The target is the putative plasmid stabilization protein ParE from Rhodospirillales.

Target sequence: MGRRVFLSPAAVRDLQYIRDWYTQAGAGPRAKATVTRILRGIRDLARTPFLWPLRGGSDGTRQAVVAGHVILYRVSGDQAAPAGDVEVVRIRGPGQDHPEVPRPERGHE

Starting nanobody, numbered sequentially along the chain: QVQLQESGGGLVQPGGSLRLSCAASGTTLSNFITGWYRQAPGKERELVASIFSGGITDYAESVEGRFTISRDNVKNTLYLQMNSLKPEDTAMYYCRDLSIESWGQGTQVTVSS

Predicted structure:
């Protein structure tokens, strides 16, 4: 059985933001390794999508922790079987409010 | 129905170059995580390079700096440019969309003096 792993539009932007942050001028080899580990963690969800626990109080969203980042994902469930595709919904940075969208403005309060 | 067809392998001397191609039908490669795997005789298949939606790439340490994965979204084709080839790169090479459990025929790369 093949299980697809795909990224929501928001998760694609999260991943691009993370890659861009870690590949800025002055970034070292440890930064590159961080991105590589995140990418591997996402690919691994195809094989072991139920390894990571459900978030408490969530709507079926699971939370994988890889290289200090949180990968929030859902598995499309078959009501009769556990097979289904994996959607990565967000990728959040370590212990921070991840900028969910790089927005130019914001509040003016 | 998804079909993936690898091509571009061959015999090459150490230090040489090859470009592998993977034509896809029945799937849109840019929507998913796709990549190249290789398997040498008597060894397990290993991921060589992958490309994510949005164009982010990842490489095995053994090929970093020598191989380049790319995708042509118009032709729906995945490529692997292999430079500075070494005898240890000798293997059958396969392209894959992670959602597909079957493997194609692959294309043989042989690096020998």
């Amino acid at each position: 059985m093949g299980r697809r792993v795909f990224l929501s539009p928001a998760a694609v932007r999260d991943l691009q933001y993370i890659r861009d942050w870690y590949t800025q001028a002055g970034a070292g080899p440890r930064a590159k390794a961080t991105v590589t580990r995140i990418l591997r963690g996402i690919r691994d969800l195809a094989r072991t999508p139920f390894l990571w626990p459900l978030r408490g109080g969530s709507d079926g969203t699971r939370q994988a922790v890889v290289a200090g980042h949180v990968i929030l994902y859902r598995v499309s469930g078959d009501q009769a079987a556990p097979a289904g595709d994996v959607e990565v919904v967000r990728i959040r940075g370590p212990g921070q409010d991840h900028p969910e969208v790089p927005r130019p403005e914001r509040g003016h309060e | 129905q998804v079909q993936l067809q690898e091509s571009g392998g061959g015999l090459v001397q150490p230090g040489g170059s090859l470009r592998l191609s993977c034509a896809a039908s029945g799937t849109t490669l840019s929507n998913f995580i796709t990549g190249w795997y290789r398997q040498a005789p008597g060894k397990e298949r290993e991921l060589v390079a992958s490309i994510f939606s949005g164009g982010i790439t990842d490489y095995a340490e053994s090929v970093e700096g020598r191989f380049t994965i790319s995708r042509d979204n118009v032709k729906n084709t995945l490529y692997l440019q292999m430079n500075s080839l070494k005898p240890e790169d000798t293997a059958m090479y396969y392209c894959r969309d992670l959602s597909i459990e079957s493997w194609g025929q692959g294309t043989q790369v042989t690096v020998s003096s």

All structures and outcomes here came from computational prediction, and nothing was measured in a lab.

## Variant 1: T34N, F52Y, I100L

The first variant combined T34N, F52Y and I100L. In the starting binder, F52 in CDR2 lay against target L39, I42 and R43, while T34 and I100 made no lasting contact. Predicted binding was stronger, and this became the parent sequence.

Y52 stayed against target L39 and R43 and added hydrogen bonds to R43 and the L39 backbone, whereas N34 and L100 only grazed the target. Elsewhere, binder T27 and S53 gained hydrogen bonds, and S50 and G54 lost theirs. Tyrosine plausibly helped by adding a hydroxyl while keeping the ring, but its share was not isolated.

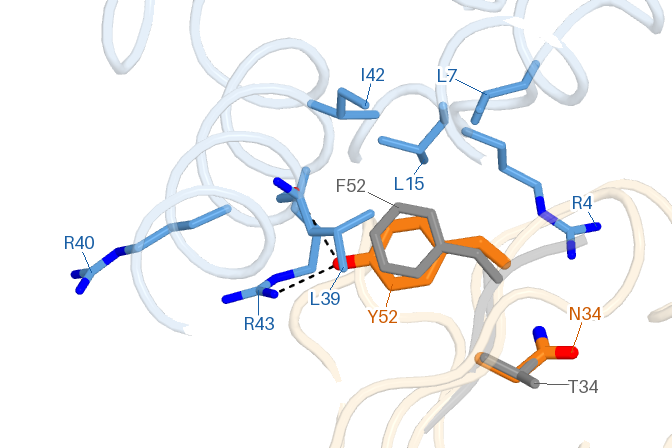
F52Y and T34N with target R4, L39, I42 and R43, showing old side chains in gray, new ones in orange and target residues in blue. Only one of the repeated predictions is pictured each time, with dashes for its possible hydrogen bonds; the text counts only contacts that most of the models share.

## Variant 2: S99N

S99N replaced a CDR3 serine that rested on target R3 and R4 and hydrogen-bonded to the backbone of V5. The variant was expected to be a weaker binder and was set aside.

N99 retained only the contact with target R4, and binder T27 and S53 lost their hydrogen bonds. The longer amide probably fitted less well beside the target strand than serine's small hydroxyl.

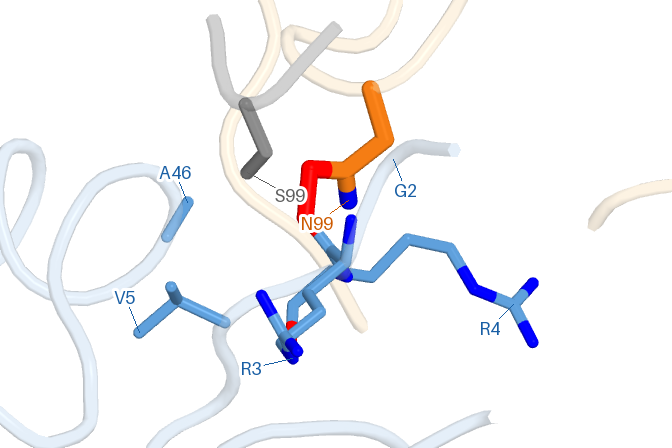
S99N beside target R3, R4 and V5.

## Variant 3: T28P, N31S, S99N

Here S99N came with T28P and N31S in CDR1. Binder T28 had brushed target R4, N31 had brushed V5 through L7, and S99 had lain along R3 through V5. Predicted binding was much weaker than for the parent sequence.

No reliable complex emerged. S99N had already been unfavorable alone, and proline may have added strain by restricting the loop, though the two CDR1 changes could not be separated.

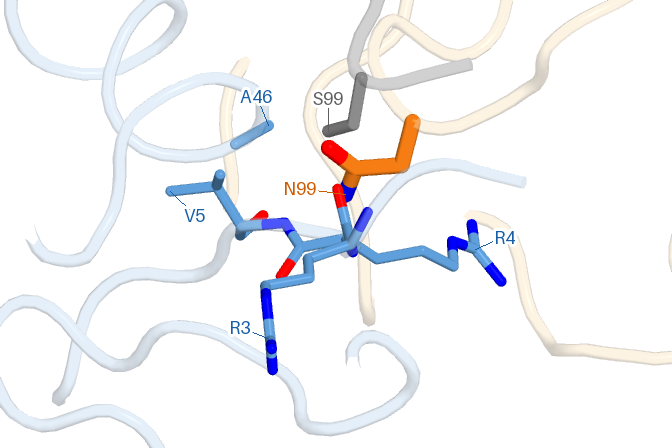
S99N near target R3, R4 and V5, with the variant overlaid on the parent pose.

## Variant 4: T28A, S99K, L100V

T28A and L100V altered binder residues that lightly touched target R4 and G2, respectively, while S99K replaced the serine bonded to the target V5 backbone. Together they were expected to reduce affinity.

K99 lay against target R4 and formed a main-chain hydrogen bond with G2, but the bond to V5 was gone. The binder's A28 backbone bonded to target R4, and V100 had no stable partner. Lysine may have been poorly suited to a spot beside two arginines, although any of the changes could have contributed.

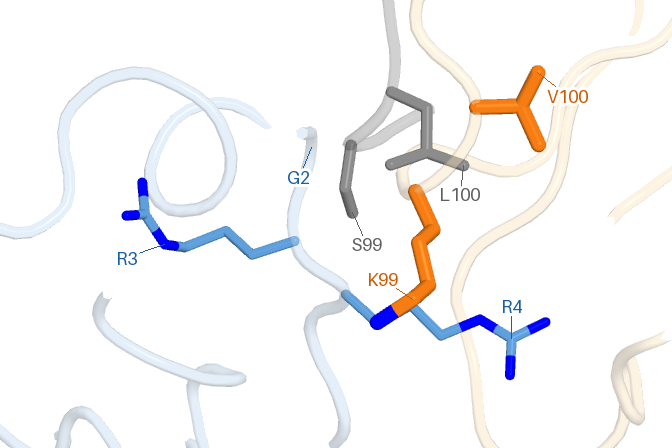
S99K and L100V near target G2, R3 and R4, with the parent overlaid on the variant's pose.

## Variant 5: L98R

L98R put a positive charge in CDR3, where leucine had leaned on target R43. The result was expected to be a weaker binder.

R98 gave up that contact and sat close to target R47. Leucine can cover the nonpolar stem of an arginine, so the change probably traded useful packing for repulsion between like charges.

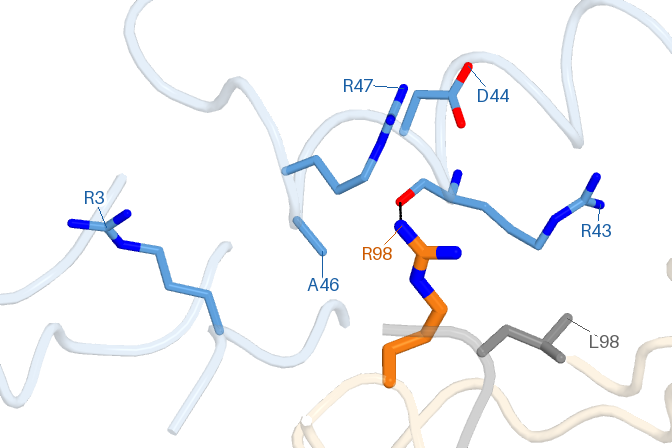
L98R among target R43, A46 and R47.

## Variant 6: S99Y

With S99Y, a large aromatic residue replaced the serine lying along target R3, R4 and V5. This was expected to reduce affinity sharply.

Y99 left those residues for the target helix, touching R43 and A46 and bonding to the R43 backbone. Binder I33 lost its own contact with target R43, and binder T27 and S53 lost hydrogen bonds. The ring seemed too large for the serine's site, and accommodating it apparently disturbed other contacts.

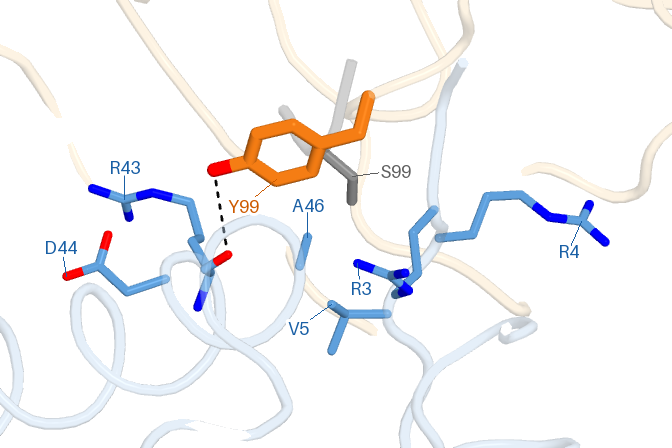
S99Y with target R4, V5, R43 and A46.

## Variant 7: I33W, G54S, L100T

I33W, G54S and L100T changed one position in each CDR. Binder I33 had bridged target V5 and R43, while G54 had skimmed target V12 and Q16, and L100 target G2. Predicted binding was far weaker.

The binder could not be placed with confidence. Tryptophan may have crowded the space between the target's strand and helix, but losing the glycine could also have mattered.

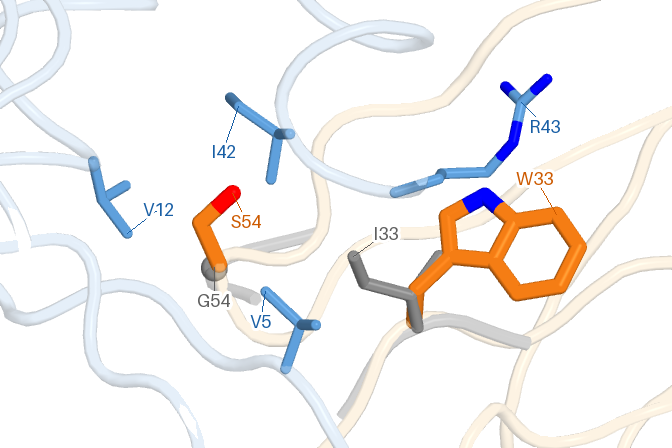
I33W and G54S overlaid on the parent pose, near target V5, V12 and R43.

## Variant 8: I33V

I33V removed a single carbon from the side chain that contacted target V5 and R43. The variant was expected to be a much weaker binder.

Its binding geometry was uncertain, so no new contacts could be assigned. Valine may have been too short to reach both target residues at once.

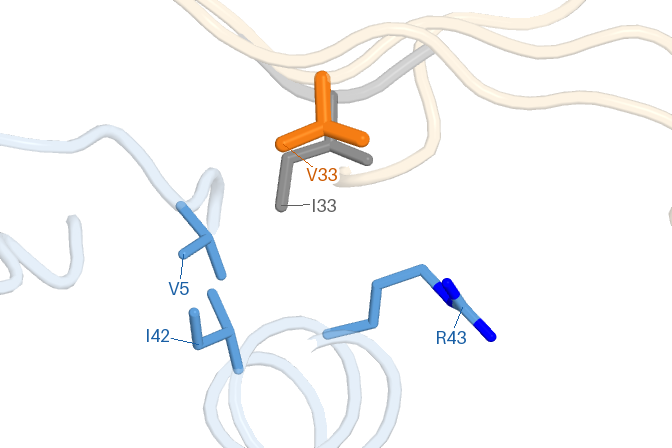
I33V beside target V5, I42 and R43.

## Variant 9: G54R

G54R introduced a long, charged side chain at the CDR2 glycine that just reached target V12 and Q16. Predicted binding became much weaker.

There was no dependable pose to inspect. Glycine needs little room and permits unusual backbone angles, and either property might have been needed this close to the target helix.

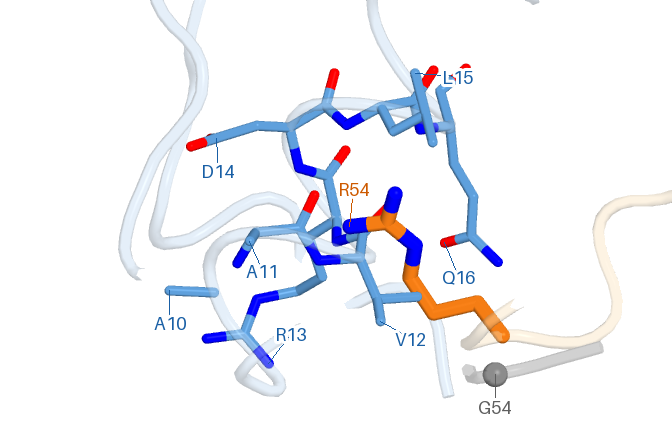
G54R overlaid on the parent pose, near target V12, R13 and Q16.

## Variant 10: T27I

T27I replaced a CDR1 threonine that hydrogen-bonded to target R4. The change was expected to enhance affinity greatly, and it joined T34N, F52Y and I100L in the parent sequence.

I27 now packed against target R4. Binder L98 gained contacts with target V5 and A46, and the binder's T57 backbone bonded to target R19, although Y52 lost its bond to the target L39 backbone. An exposed hydrogen bond competes with water, so nonpolar packing on the arginine may have been worth more. The adjustments elsewhere may also have contributed.

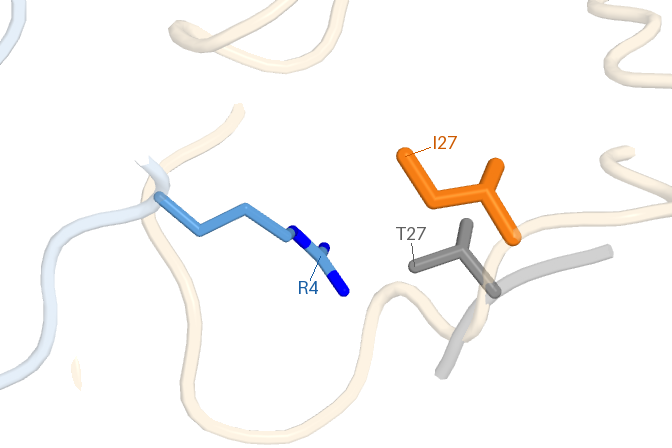
T27I beside target R4.

## Variant 11: I56T, D58N, L100M

This variant carried I56T, D58N and L100M. Binder I56 had covered target V12 and L15, D58 had engaged target K32, T36 and L39, and the L100 backbone had bonded to target R47. Against the new parent sequence, predicted binding was far weaker.

No trustworthy arrangement was found. Less nonpolar surface at position 56 and the missing charge at 58 were both plausible causes.

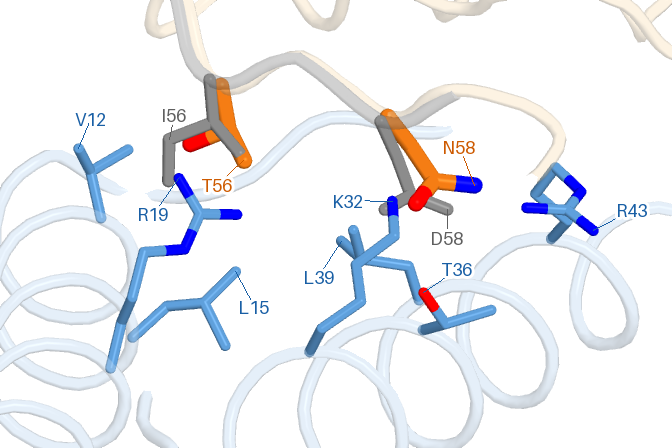
D58N and I56T overlaid on the parent pose, near target V12, L15, K32 and T36.

## Variant 12: D58T

D58T alone removed the aspartate that formed a salt bridge with target K32, hydrogen-bonded to T36 and touched L39. It was expected to reduce affinity substantially.

The complex was too uncertain to reveal new contacts. Threonine can form hydrogen bonds but is neutral and branched, suggesting that aspartate's charge or shape mattered here.

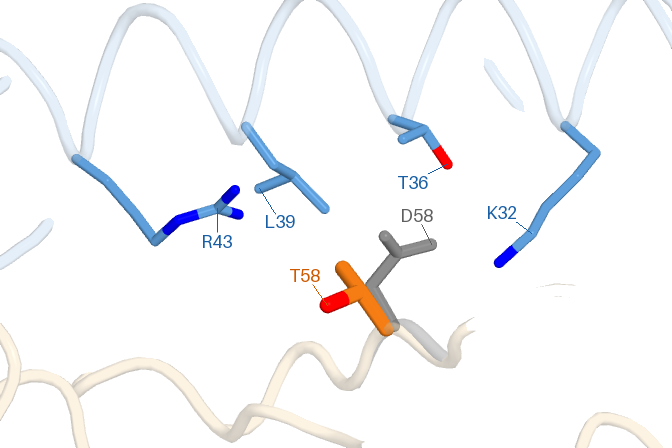
D58T overlaid on the parent pose, near target K32, T36 and L39.

## Variant 13: I33V, S53G, S99T

I33V was next combined with S53G and S99T. Binder I33 had spanned target V5 and R43, and S53 had bonded to the target L7 backbone. In this parent sequence, S99 touched target R4 and shared a main-chain hydrogen bond with G2. Predicted binding was weaker.

V33 reached target R43 but not V5, consistent with valine being too short. G53 lost the bond to target L7, while T99 bonded to the target R3 backbone and touched V5 and A46. These contacts may have softened the penalty seen with I33V alone, but the parent sequence also differed.

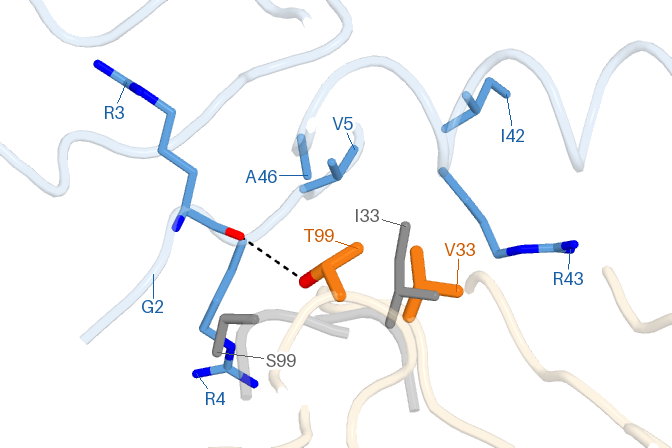
S99T and I33V with target R3, V5, R43 and A46.

## Variant 14: G54I

G54I placed a branched, nonpolar side chain where glycine had only grazed target V12. A much weaker binder was predicted.

I54 contacted target L15, R19 and L39, and its backbone bonded to R19. However, the binder shifted, pulling its I27 off target R4 and its F32 off target R4 and F6. Making room for the side chain apparently cost more than the local contacts returned.

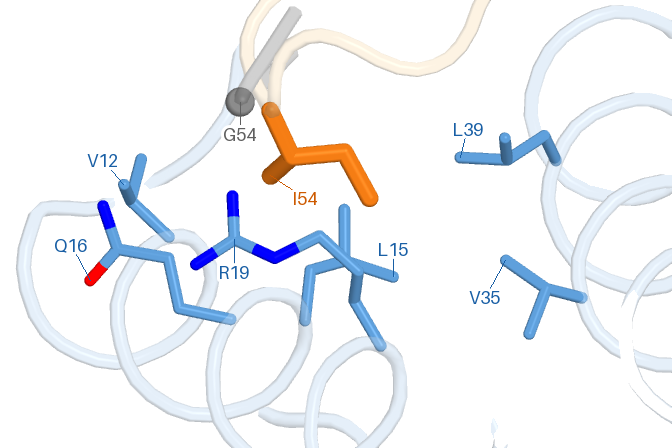
G54I near target L15, R19 and L39, with the parent overlaid on the variant's pose.

## Variant 15: Y52L, I56D, S99E

Y52L, I56D and S99E altered three contact sites: the binder's tyrosine on target L39 and R43, its isoleucine on V12 and L15, and its serine beside G2 and R4. The combination was expected to reduce affinity severely.

The variant had no convincing placement. Leucine lacked the tyrosine's hydroxyl, aspartate brought charge to a nonpolar patch, and glutamate enlarged position 99. Any of these could have been responsible.

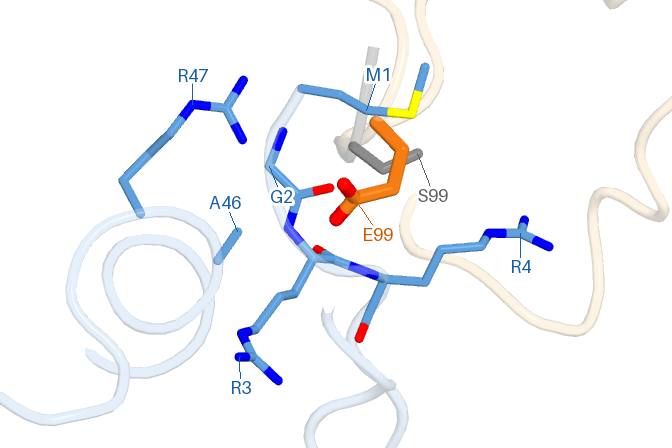
S99E overlaid on the parent pose, near target G2, R3 and R4.

## Variant 16: S99R

S99R exchanged the serine next to target G2 and R4 for arginine. Predicted binding was far weaker than for the parent sequence.

The new contacts could not be established. Bulk was a likely problem, as with other replacements here, and nearby target arginines may have added repulsion.

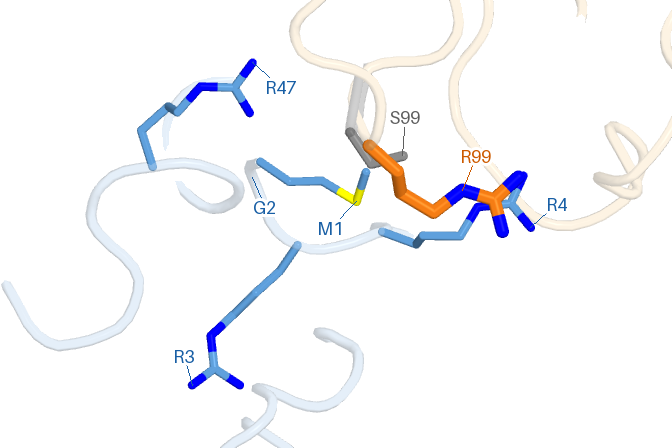
S99R overlaid on the parent pose, near target R3, R4 and R47.

## Variant 17: I56Y

I56Y put an aromatic ring where isoleucine had rested on target V12 and L15. Predicted binding was about the same, and the parent sequence kept I56.

Y56 lay against target L15, Q16, R19 and L39 and hydrogen-bonded to R19. It no longer covered target V12, and binder D58 lost its hold on target T36, so gains and losses may have balanced.

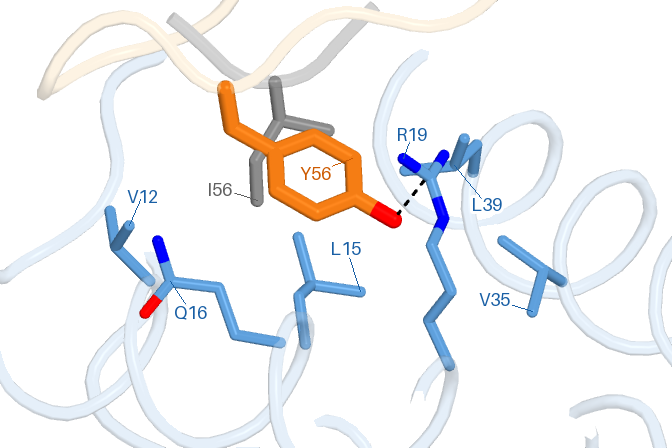
I56Y among target L15, Q16, R19 and L39.

## Variant 18: I33F, I56T, S99T

I33F, I56T and S99T replaced the binder's contacts with target V5 and R43, V12 and L15, and G2 and R4, respectively. The variant was expected to be a far weaker binder.

Its position on the target remained unresolved. Crowding by phenylalanine or reduced nonpolar contact at position 56 could have explained this, but none of these changes was tested alone.

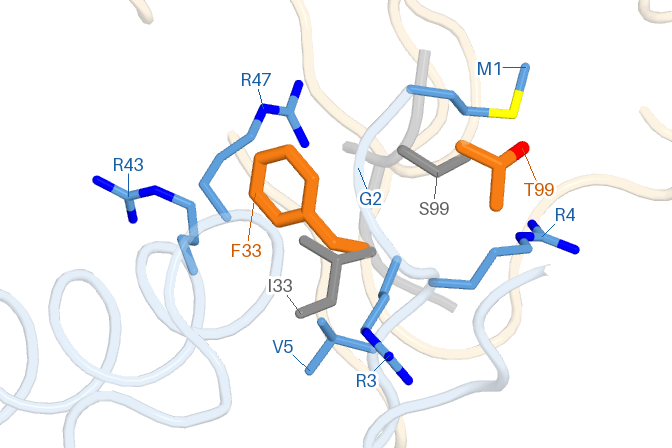
S99T and I33F overlaid on the parent pose, near target R4, V5 and R43.

## The resulting design and its interface

The best design was variant 10, carrying T27I, T34N, F52Y and I100L. Its interface was confidently modelled, and its predicted binding was much stronger than that of the starting nanobody.

Final sequence: QVQLQESGGGLVQPGGSLRLSCAASGITLSNFINGWYRQAPGKERELVASIYSGGITDYAESVEGRFTISRDNVKNTLYLQMNSLKPEDTAMYYCRDLSLESWGQGTQVTVSS

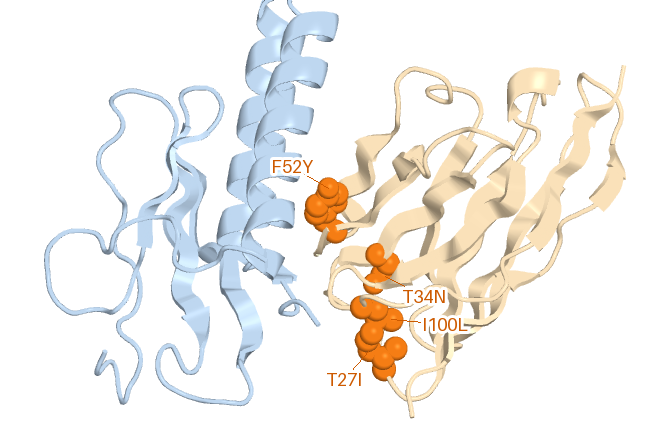
The whole final complex, with the target in pale blue, the binder in pale orange and side chains that differ from the start as orange spheres.

The predictions favored nonpolar packing against this target's arginines and their neighbors. Binder I27 and F32 covered target R4, while binder I33 and L98 each joined target V5 to R43. Isoleucine was preferred at 33, where even valine was costly. At binder position 99, beside the target's N-terminal strand, no variant with a larger residue matched serine.

In CDR2, the favored pattern was tyrosine at 52 against target L39 and R43, serine at 53 bonding to the target L7 backbone, glycine at 54, and aspartate at 58 paired with target K32. Support for positions 52 and 53 came only from combined changes. Position 56 accepted isoleucine or tyrosine, both offering ample nonpolar surface to target L15.

The predictions argued against positive charge at binder positions 98 and 99, bulky residues at 54 and 99, resizing I33 and removing the aspartate at 58. New local contacts did not reliably improve predicted binding when they displaced others across the interface.